# Reshaping a minibinder against RecO

A methionine sits between an aspartate and a histidine on a loop of RecO, a DNA repair protein from Thalassolituus. It borders a site where leucine-rich helices meet a strand bearing arginines, and that site was the target of a 63-residue helical minibinder. None of these binders was made or assayed, and all structures and binding effects are predictions.

Target sequence: MKQCWLLRRQPLGETDWLADVFTRDSGIVLGTFNGKGVANGKGSTPDMHQLFKADFAYSQSLPRFKVIESSAPAELKDEALVCALYLDELLLQLLPREEPADALFDLYQQAITHLKSGQRADVWLRVFEQQLLLRAGYGVQWQTDSAGHPIAPQCYYDYEVGAGFSISEKGAWSGQQLLDAGQGDFLKPGVLRTARLVLRETIDHFISRPLVSRELIGSIRGR

Starting binder: MKLSREEKALLDLLKKRLREVRGKDPEEFEKVLETFEKVFSYKFFPNPEAVRELIDEVKKEYR

At the start, the binder's first helix lay along the target's Asp47–His49 loop and reached Leu81 and Ile220. Its second helix covered the target's Leu85, Leu92, Val212 and Leu216. Each candidate was built from the incumbent, the best design so far, and compared with it. Changes always refer to binder residues.

## Leu10Ser + Tyr42Glu

Leu10Ser + Tyr42Glu was predicted to impair binding severely. Leu10, in the first helix, had rested against the target's Leu81, while Tyr42, in the second, covered the target's Glu89, Leu92 and Val212. The candidate could not be placed reliably, so its contacts are unknown. Losing nonpolar surface at both positions and bringing an acid near Glu89 are plausible causes.

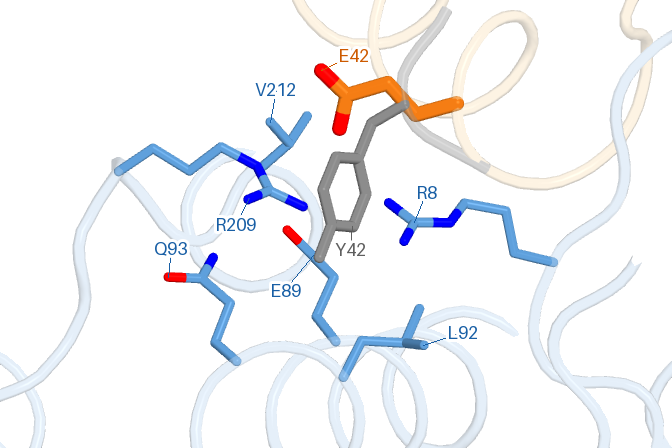
Tyr42Glu near RecO's Glu89, Leu92 and Val212, with the old side chain gray, the new one orange and target residues blue. Throughout, dashed lines are the polar contacts of just the one model drawn; a bond that most other predictions lack is treated as absent in the text.

## Glu7Val + Tyr42Phe

This pair made a poorer predicted binder. Neither glutamate nor valine at position 7, in the first helix, touched the target consistently. Phe42 kept the target's Glu89 and Leu92 but exchanged Val212 for Arg8. Removing the hydroxyl may have reseated the ring unfavorably, though an indirect cost from Val7 is also possible.

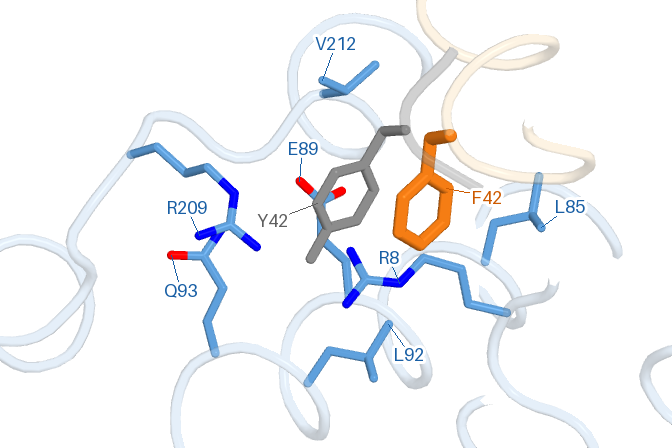
Tyr42Phe beside RecO's Arg8, Glu89, Leu92 and Val212.

## Leu13Val + Pro46Ser

Leu13Val + Pro46Ser was predicted to improve binding and became the incumbent. In the first helix, the shorter Val13 stayed against the target's Asp78 but let go of Ile220. In the loop after the second helix, Pro46 had only grazed the target's Arg9, whereas Ser46 met Gln10. Binder Leu10 also gained the target's Leu85, while binder Glu6 lost Leu81. A smaller side chain and a more flexible loop may have let the binder settle differently, but neither change was isolated.

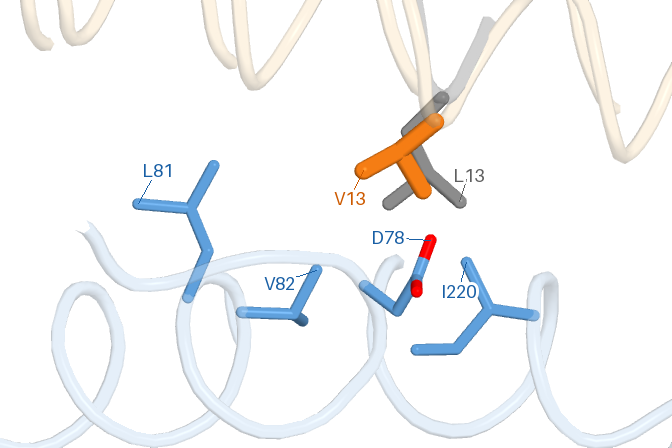
Leu13Val with RecO's Asp78, Leu81 and Ile220.

## Glu6Pro + Lys38Glu

Predicted binding fell sharply with Glu6Pro + Lys38Glu. Near the start of the first helix, Pro6 still touched the target's Asp47 and Met48 but lacked Glu6's hydrogen bond to His49. In the second helix, Lys38's salt bridge to the target's Glu215 gave way to neighboring negative charges, a likely source of repulsion. Binder Lys43 also lost its links to the target's Leu7, Met48 and Asp88.

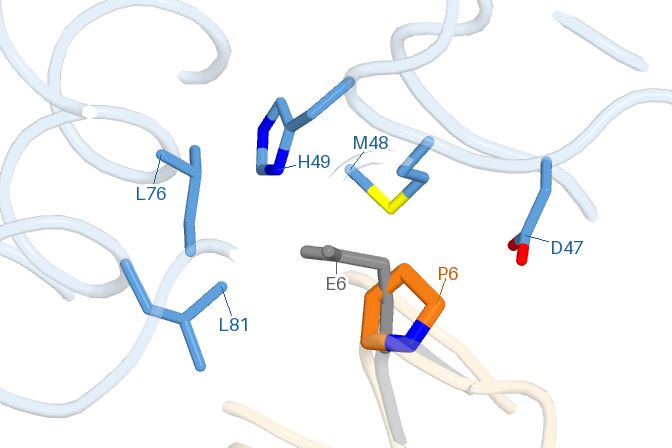
Glu6Pro at RecO's Asp47, Met48 and His49.

## Leu10Ile + Phe36Arg

The candidate carrying Leu10Ile + Phe36Arg was a much poorer predicted binder, with no dependable bound arrangement. Leu10 had contacted the target's Leu81 and Leu85, and Phe36, in the second helix, had met Leu216. Arginine probably suits that oily surface badly, although isoleucine's different branching could also have spoiled the fit.

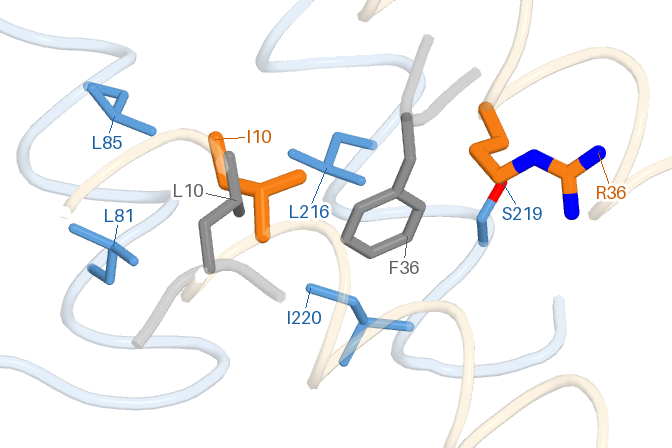
Leu10Ile + Phe36Arg near RecO's Leu81, Leu85 and Leu216.

## Arg5Gln + Glu28Tyr

These changes were predicted to impair binding. Gln5, in the first helix, kept arginine's contact with the target's Pro73 and added a backbone hydrogen bond to Asp47. In the second helix, Glu28 had merely brushed the target's Ser219, while Tyr28 hydrogen-bonded to the backbone of Ser219 and Arg223. Binder Val13 also reached the target's Ile220. These gains do not explain the result, though losing a positive charge near Asp47 may have mattered.

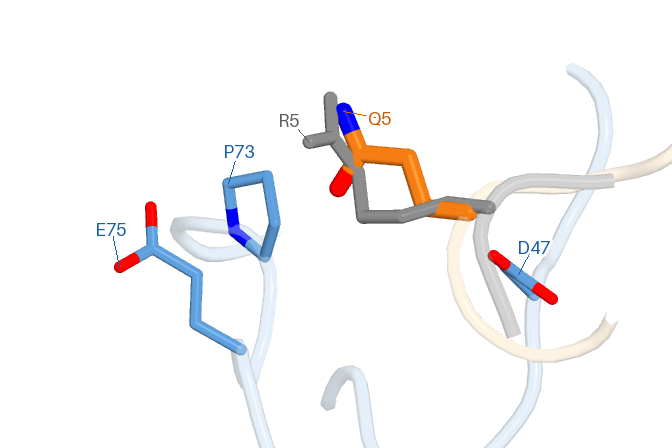
Arg5Gln among RecO's Asp47, Pro73 and Glu75.

## Ser4Leu + Glu7Ala

A poorer predicted binder came from Ser4Leu + Glu7Ala. Ser4, just before the first helix, had lightly touched the target's Arg9 and Asp47, and in this incumbent Glu7 formed a salt bridge with Arg9. Neither replacement held a lasting contact. The lost charge pair could be responsible, as could removing a serine of the kind that often caps a helix.

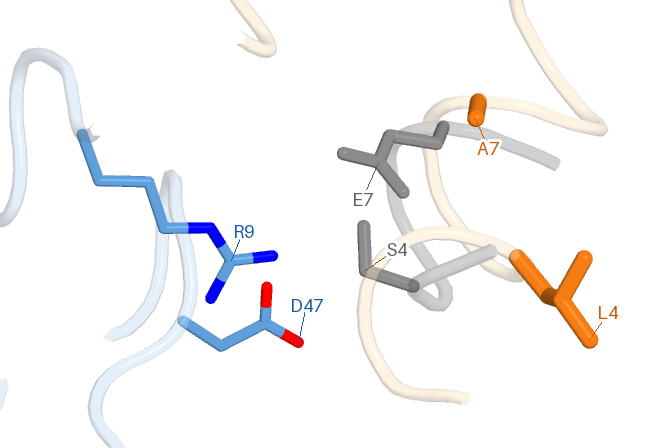
Ser4Leu + Glu7Ala near RecO's Arg9 and Asp47.

## Ser4Trp + Glu6His

Ser4Trp + Glu6His was predicted to impair binding. Trp4 spread over the target's Leu6, Arg9 and Asp47, but His6 kept only Met48 and lost the hydrogen bond to His49. Farther away, binder Lys38, Tyr42 and Lys43 lost contacts with the target's Val212, Leu92 and Leu7, respectively. Added bulk at one end may have loosened the rest of the interface.

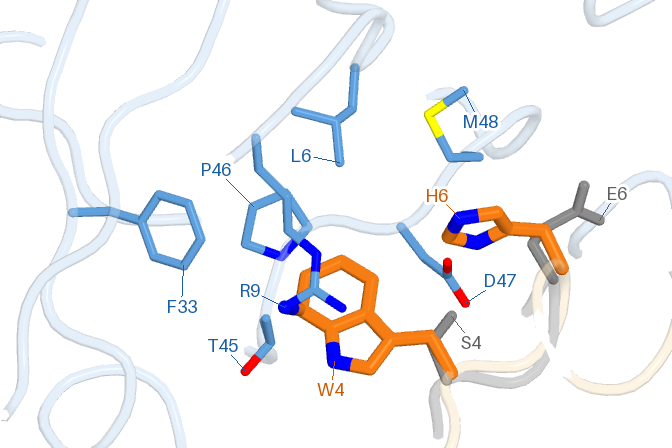
Ser4Trp + Glu6His by RecO's Leu6, Arg9, Asp47 and Met48.

## Leu10Glu + Lys43Asn

With Leu10Glu + Lys43Asn, predicted binding was heavily impaired, and the binder's placement became uncertain. Lys43, late in the second helix, had lain against the target's Met48 and Leu85, paired with Asp88 and hydrogen-bonded to Leu7's backbone. Asparagine lacks that reach and charge, while Glu10 put an acid where the binder had faced the target's Leu81 and Leu85. Either could have been costly.

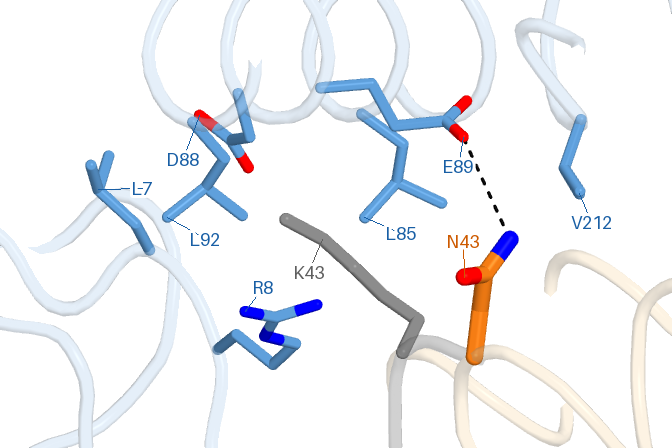
Lys43Asn near RecO's Leu7, Leu85 and Asp88.

## Lys43Phe

On its own, Lys43Phe gave a better predicted binder and was carried forward. Phenylalanine surrendered the salt bridge to the target's Asp88 and the hydrogen bond to Leu7. Its ring lay against the target's Met48, Leu85 and Glu89, and its backbone bonded to that of Arg9. Covering this partly nonpolar surface was apparently worth more than lysine's polar links, perhaps because burying a charge means stripping away its water.

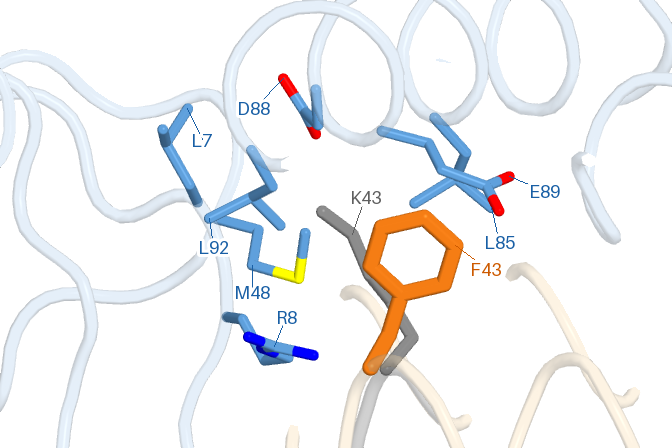
Lys43Phe amid RecO's Met48, Leu85, Asp88 and Glu89.

## Phe43Asp

Phe43Asp was predicted to impair binding drastically. Aspartate lost the ring's contacts and the backbone bond, and only skimmed the target's Arg8 and Arg209. Binder Phe44 gained the target's Leu85, but binder Arg5 and Glu6 lost backbone bonds to Asp47, and binder Lys16 lost its salt bridge to Asp78. A short acid probably cannot cover this surface and may be repelled by the target's Asp88 and Glu89.

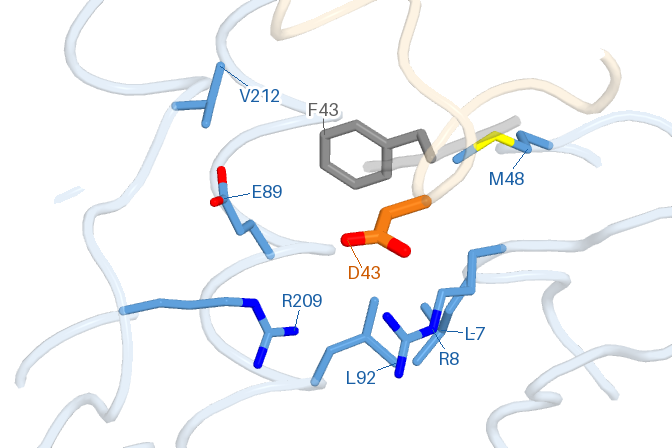
Phe43Asp near RecO's Arg8, Met48, Glu89 and Arg209.

## Lys38Met + Val39Tyr

This combination was a far poorer predicted binder. Met38 stayed against the target's Val212 but could not pair with Glu215. Next along the helix, Tyr39 kept valine's contacts with the target's Val212 and Leu216 and added Leu85 and Ser213. The missing salt bridge, crowding by the large ring, or both may have outweighed the added surface.

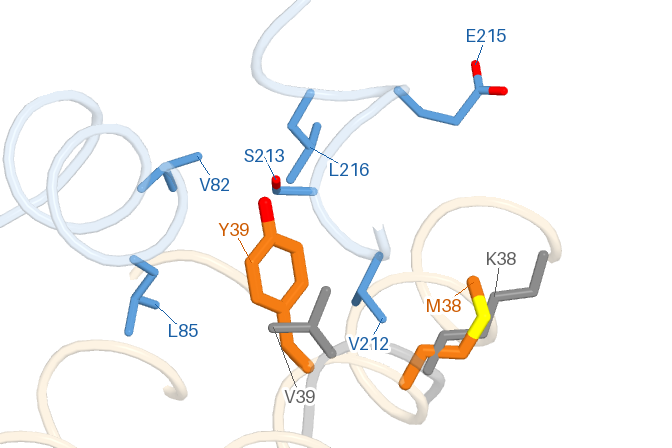
Lys38Met + Val39Tyr with RecO's Leu85, Val212, Glu215 and Leu216.

## Ser4His + Tyr42Asp

Ser4His + Tyr42Asp was predicted to impair binding. His4 replaced serine's hydrogen bonds to the target's Arg9 and Asp47 with contacts against Arg9 and Trp17. Asp42 kept the target's Val212 and gained a backbone bond to Gln10, but abandoned Arg8 and Leu92 and brought its charge close to Glu89. Binder Glu6 gained a salt bridge to the target's Arg9 while also nearing the like-charged Asp47. Repulsion and lost aromatic surface probably contributed.

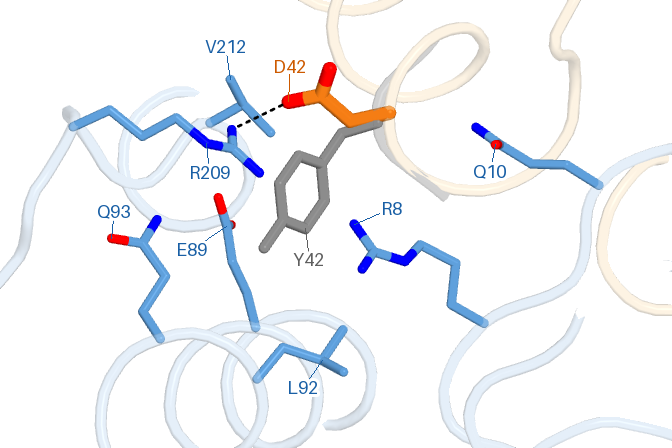
Tyr42Asp beside RecO's Gln10, Glu89, Leu92 and Val212.

## Glu6Ser

Glu6Ser left predicted binding about the same, so the incumbent stayed. Serine lost touch with the target's His49, but kept Met48 and the backbone bond to Asp47, and added a side-chain bond to Asp47. Binder Arg5 gained a bond to the backbone of the target's Met48, while binder Leu10 lost Leu85. The position seemed able to trade one polar arrangement for another.

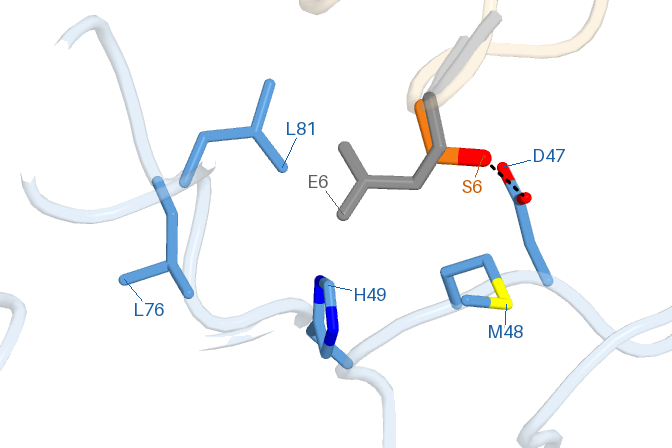
Glu6Ser at RecO's Asp47, Met48 and His49.

## Arg5Tyr + Ser46Pro

Together, Arg5Tyr + Ser46Pro made a poorer predicted binder. Tyr5 retained the target's Pro73 and the backbone bond to Asp47, and reached Glu75, but lost arginine's salt bridge to Asp47. The restored Pro46 touched the target's Gln10, as serine had. The lost charge pair is the more visible explanation, though a stiffer loop could also have contributed.

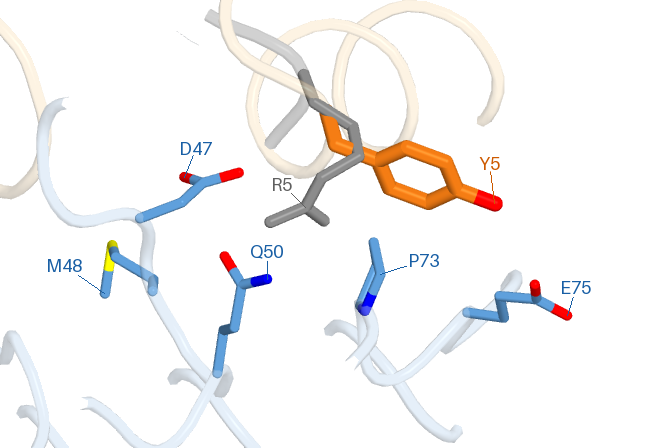
Arg5Tyr among RecO's Asp47, Pro73 and Glu75.

## Phe36Leu + Phe43Gly

Phe36Leu + Phe43Gly was predicted to impair binding greatly. Leu36 no longer held the target's Leu216. Gly43 kept the backbone bond to the target's Arg9 but had no side chain to cover Met48, Leu85 and Glu89. The binder shifted, and its Ser4, Arg5 and Glu6 lost hydrogen bonds to the target's Asp47, with the latter two moving to Glu75. The rings may have helped position the whole binder.

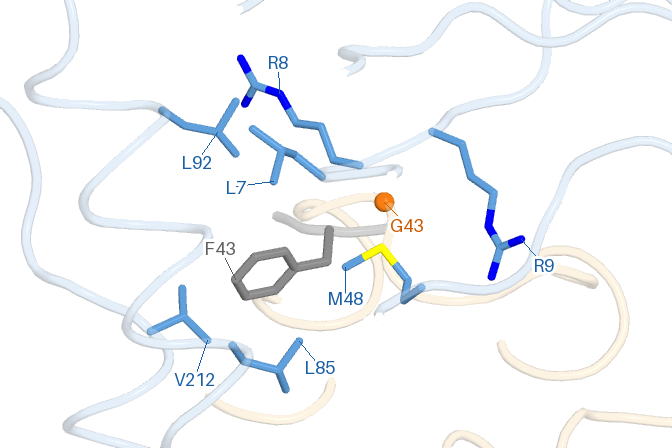
Phe43Gly by RecO's Arg9, Met48 and Leu85.

## Met1Arg + Lys59Arg

Predicted binding improved with Met1Arg + Lys59Arg, and this candidate became the incumbent. At the binder's N-terminus, Met1 had made no stable contact, whereas Arg1 lay against the target's Pro11 and Trp17, despite the like charge of nearby Arg9. Position 59, in the third helix, had no steady contact before or after. Binder Tyr42 and Phe45 gained backbone bonds to the target's Gln10, which binder Ser46 left. Arginine's flat end suits aromatic surfaces, making Arg1 a plausible contributor, but it was never tried alone.

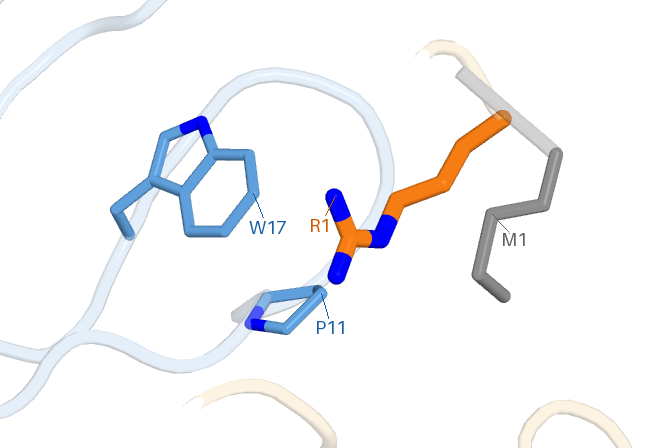
Met1Arg beside RecO's Pro11 and Trp17.

## Ala9Ser

Ala9Ser made essentially no difference to predicted binding and was not kept. Both residues, in the first helix, only grazed the target's Leu76 and Leu81, so the added hydroxyl probably had little to gain or disturb.

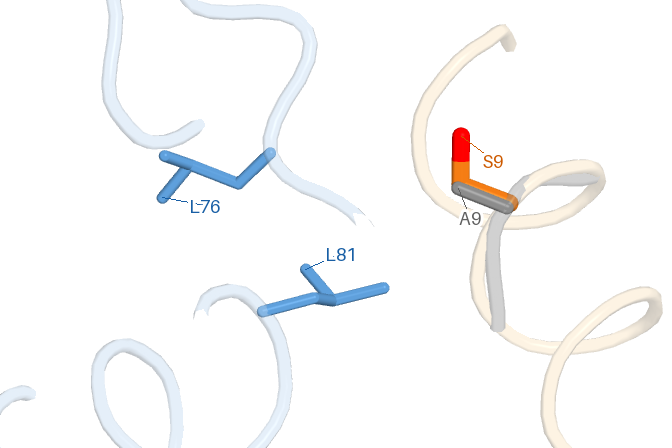
Ala9Ser near RecO's Leu76 and Leu81.

## The final design

The best design combined Met1Arg + Leu13Val + Lys43Phe + Pro46Ser + Lys59Arg. It was a far better predicted binder than the start, with a confidently modelled interface.

Final sequence: RKLSREEKALLDVLKKRLREVRGKDPEEFEKVLETFEKVFSYFFFSNPEAVRELIDEVRKEYR

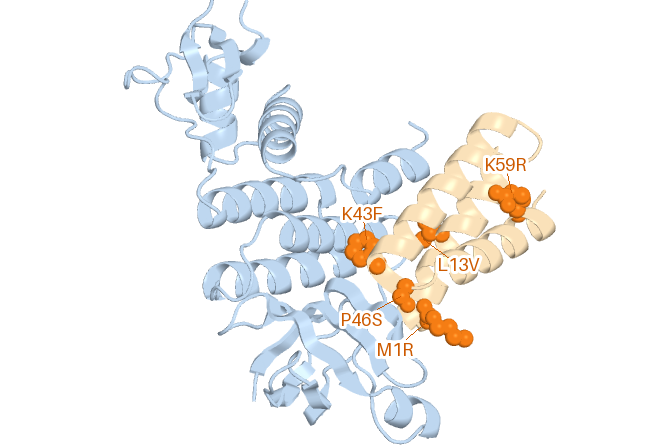
The final complex, with RecO pale blue, the binder pale orange and side chains that differ from the start shown as orange spheres.

## What RecO wants from a binder

The predictions favor a nonpolar center. The clearest evidence is at binder position 43, where phenylalanine over the target's Met48 and Leu85 outdid lysine, and aspartate fared far worse. Less directly, since they were changed only in pairs, the results support Leu10 against the target's Leu81 and Leu85, Phe36 against Leu216, a compact Val39 by Val212, and Tyr42 over Glu89 and Leu92.

Around that center, the predictions favor complementary charges, with binder Arg5 facing the target's Asp47, Lys38 facing Glu215, and Glu7 available to Arg9. They also favor a small, polar Ser4. Binder Arg1, Val13 and Ser46 arrived in successful pairs, so their individual value is uncertain. Position 6 accepted glutamate or serine, and position 9 alanine or serine.

The predictions argue against acids at binder positions 38, 42 and 43, which face acidic target residues, and against polar or charged replacements at 10 and 36. Bulk at 4 or 39 also appeared only in poorer predicted binders, even where it touched more of the target.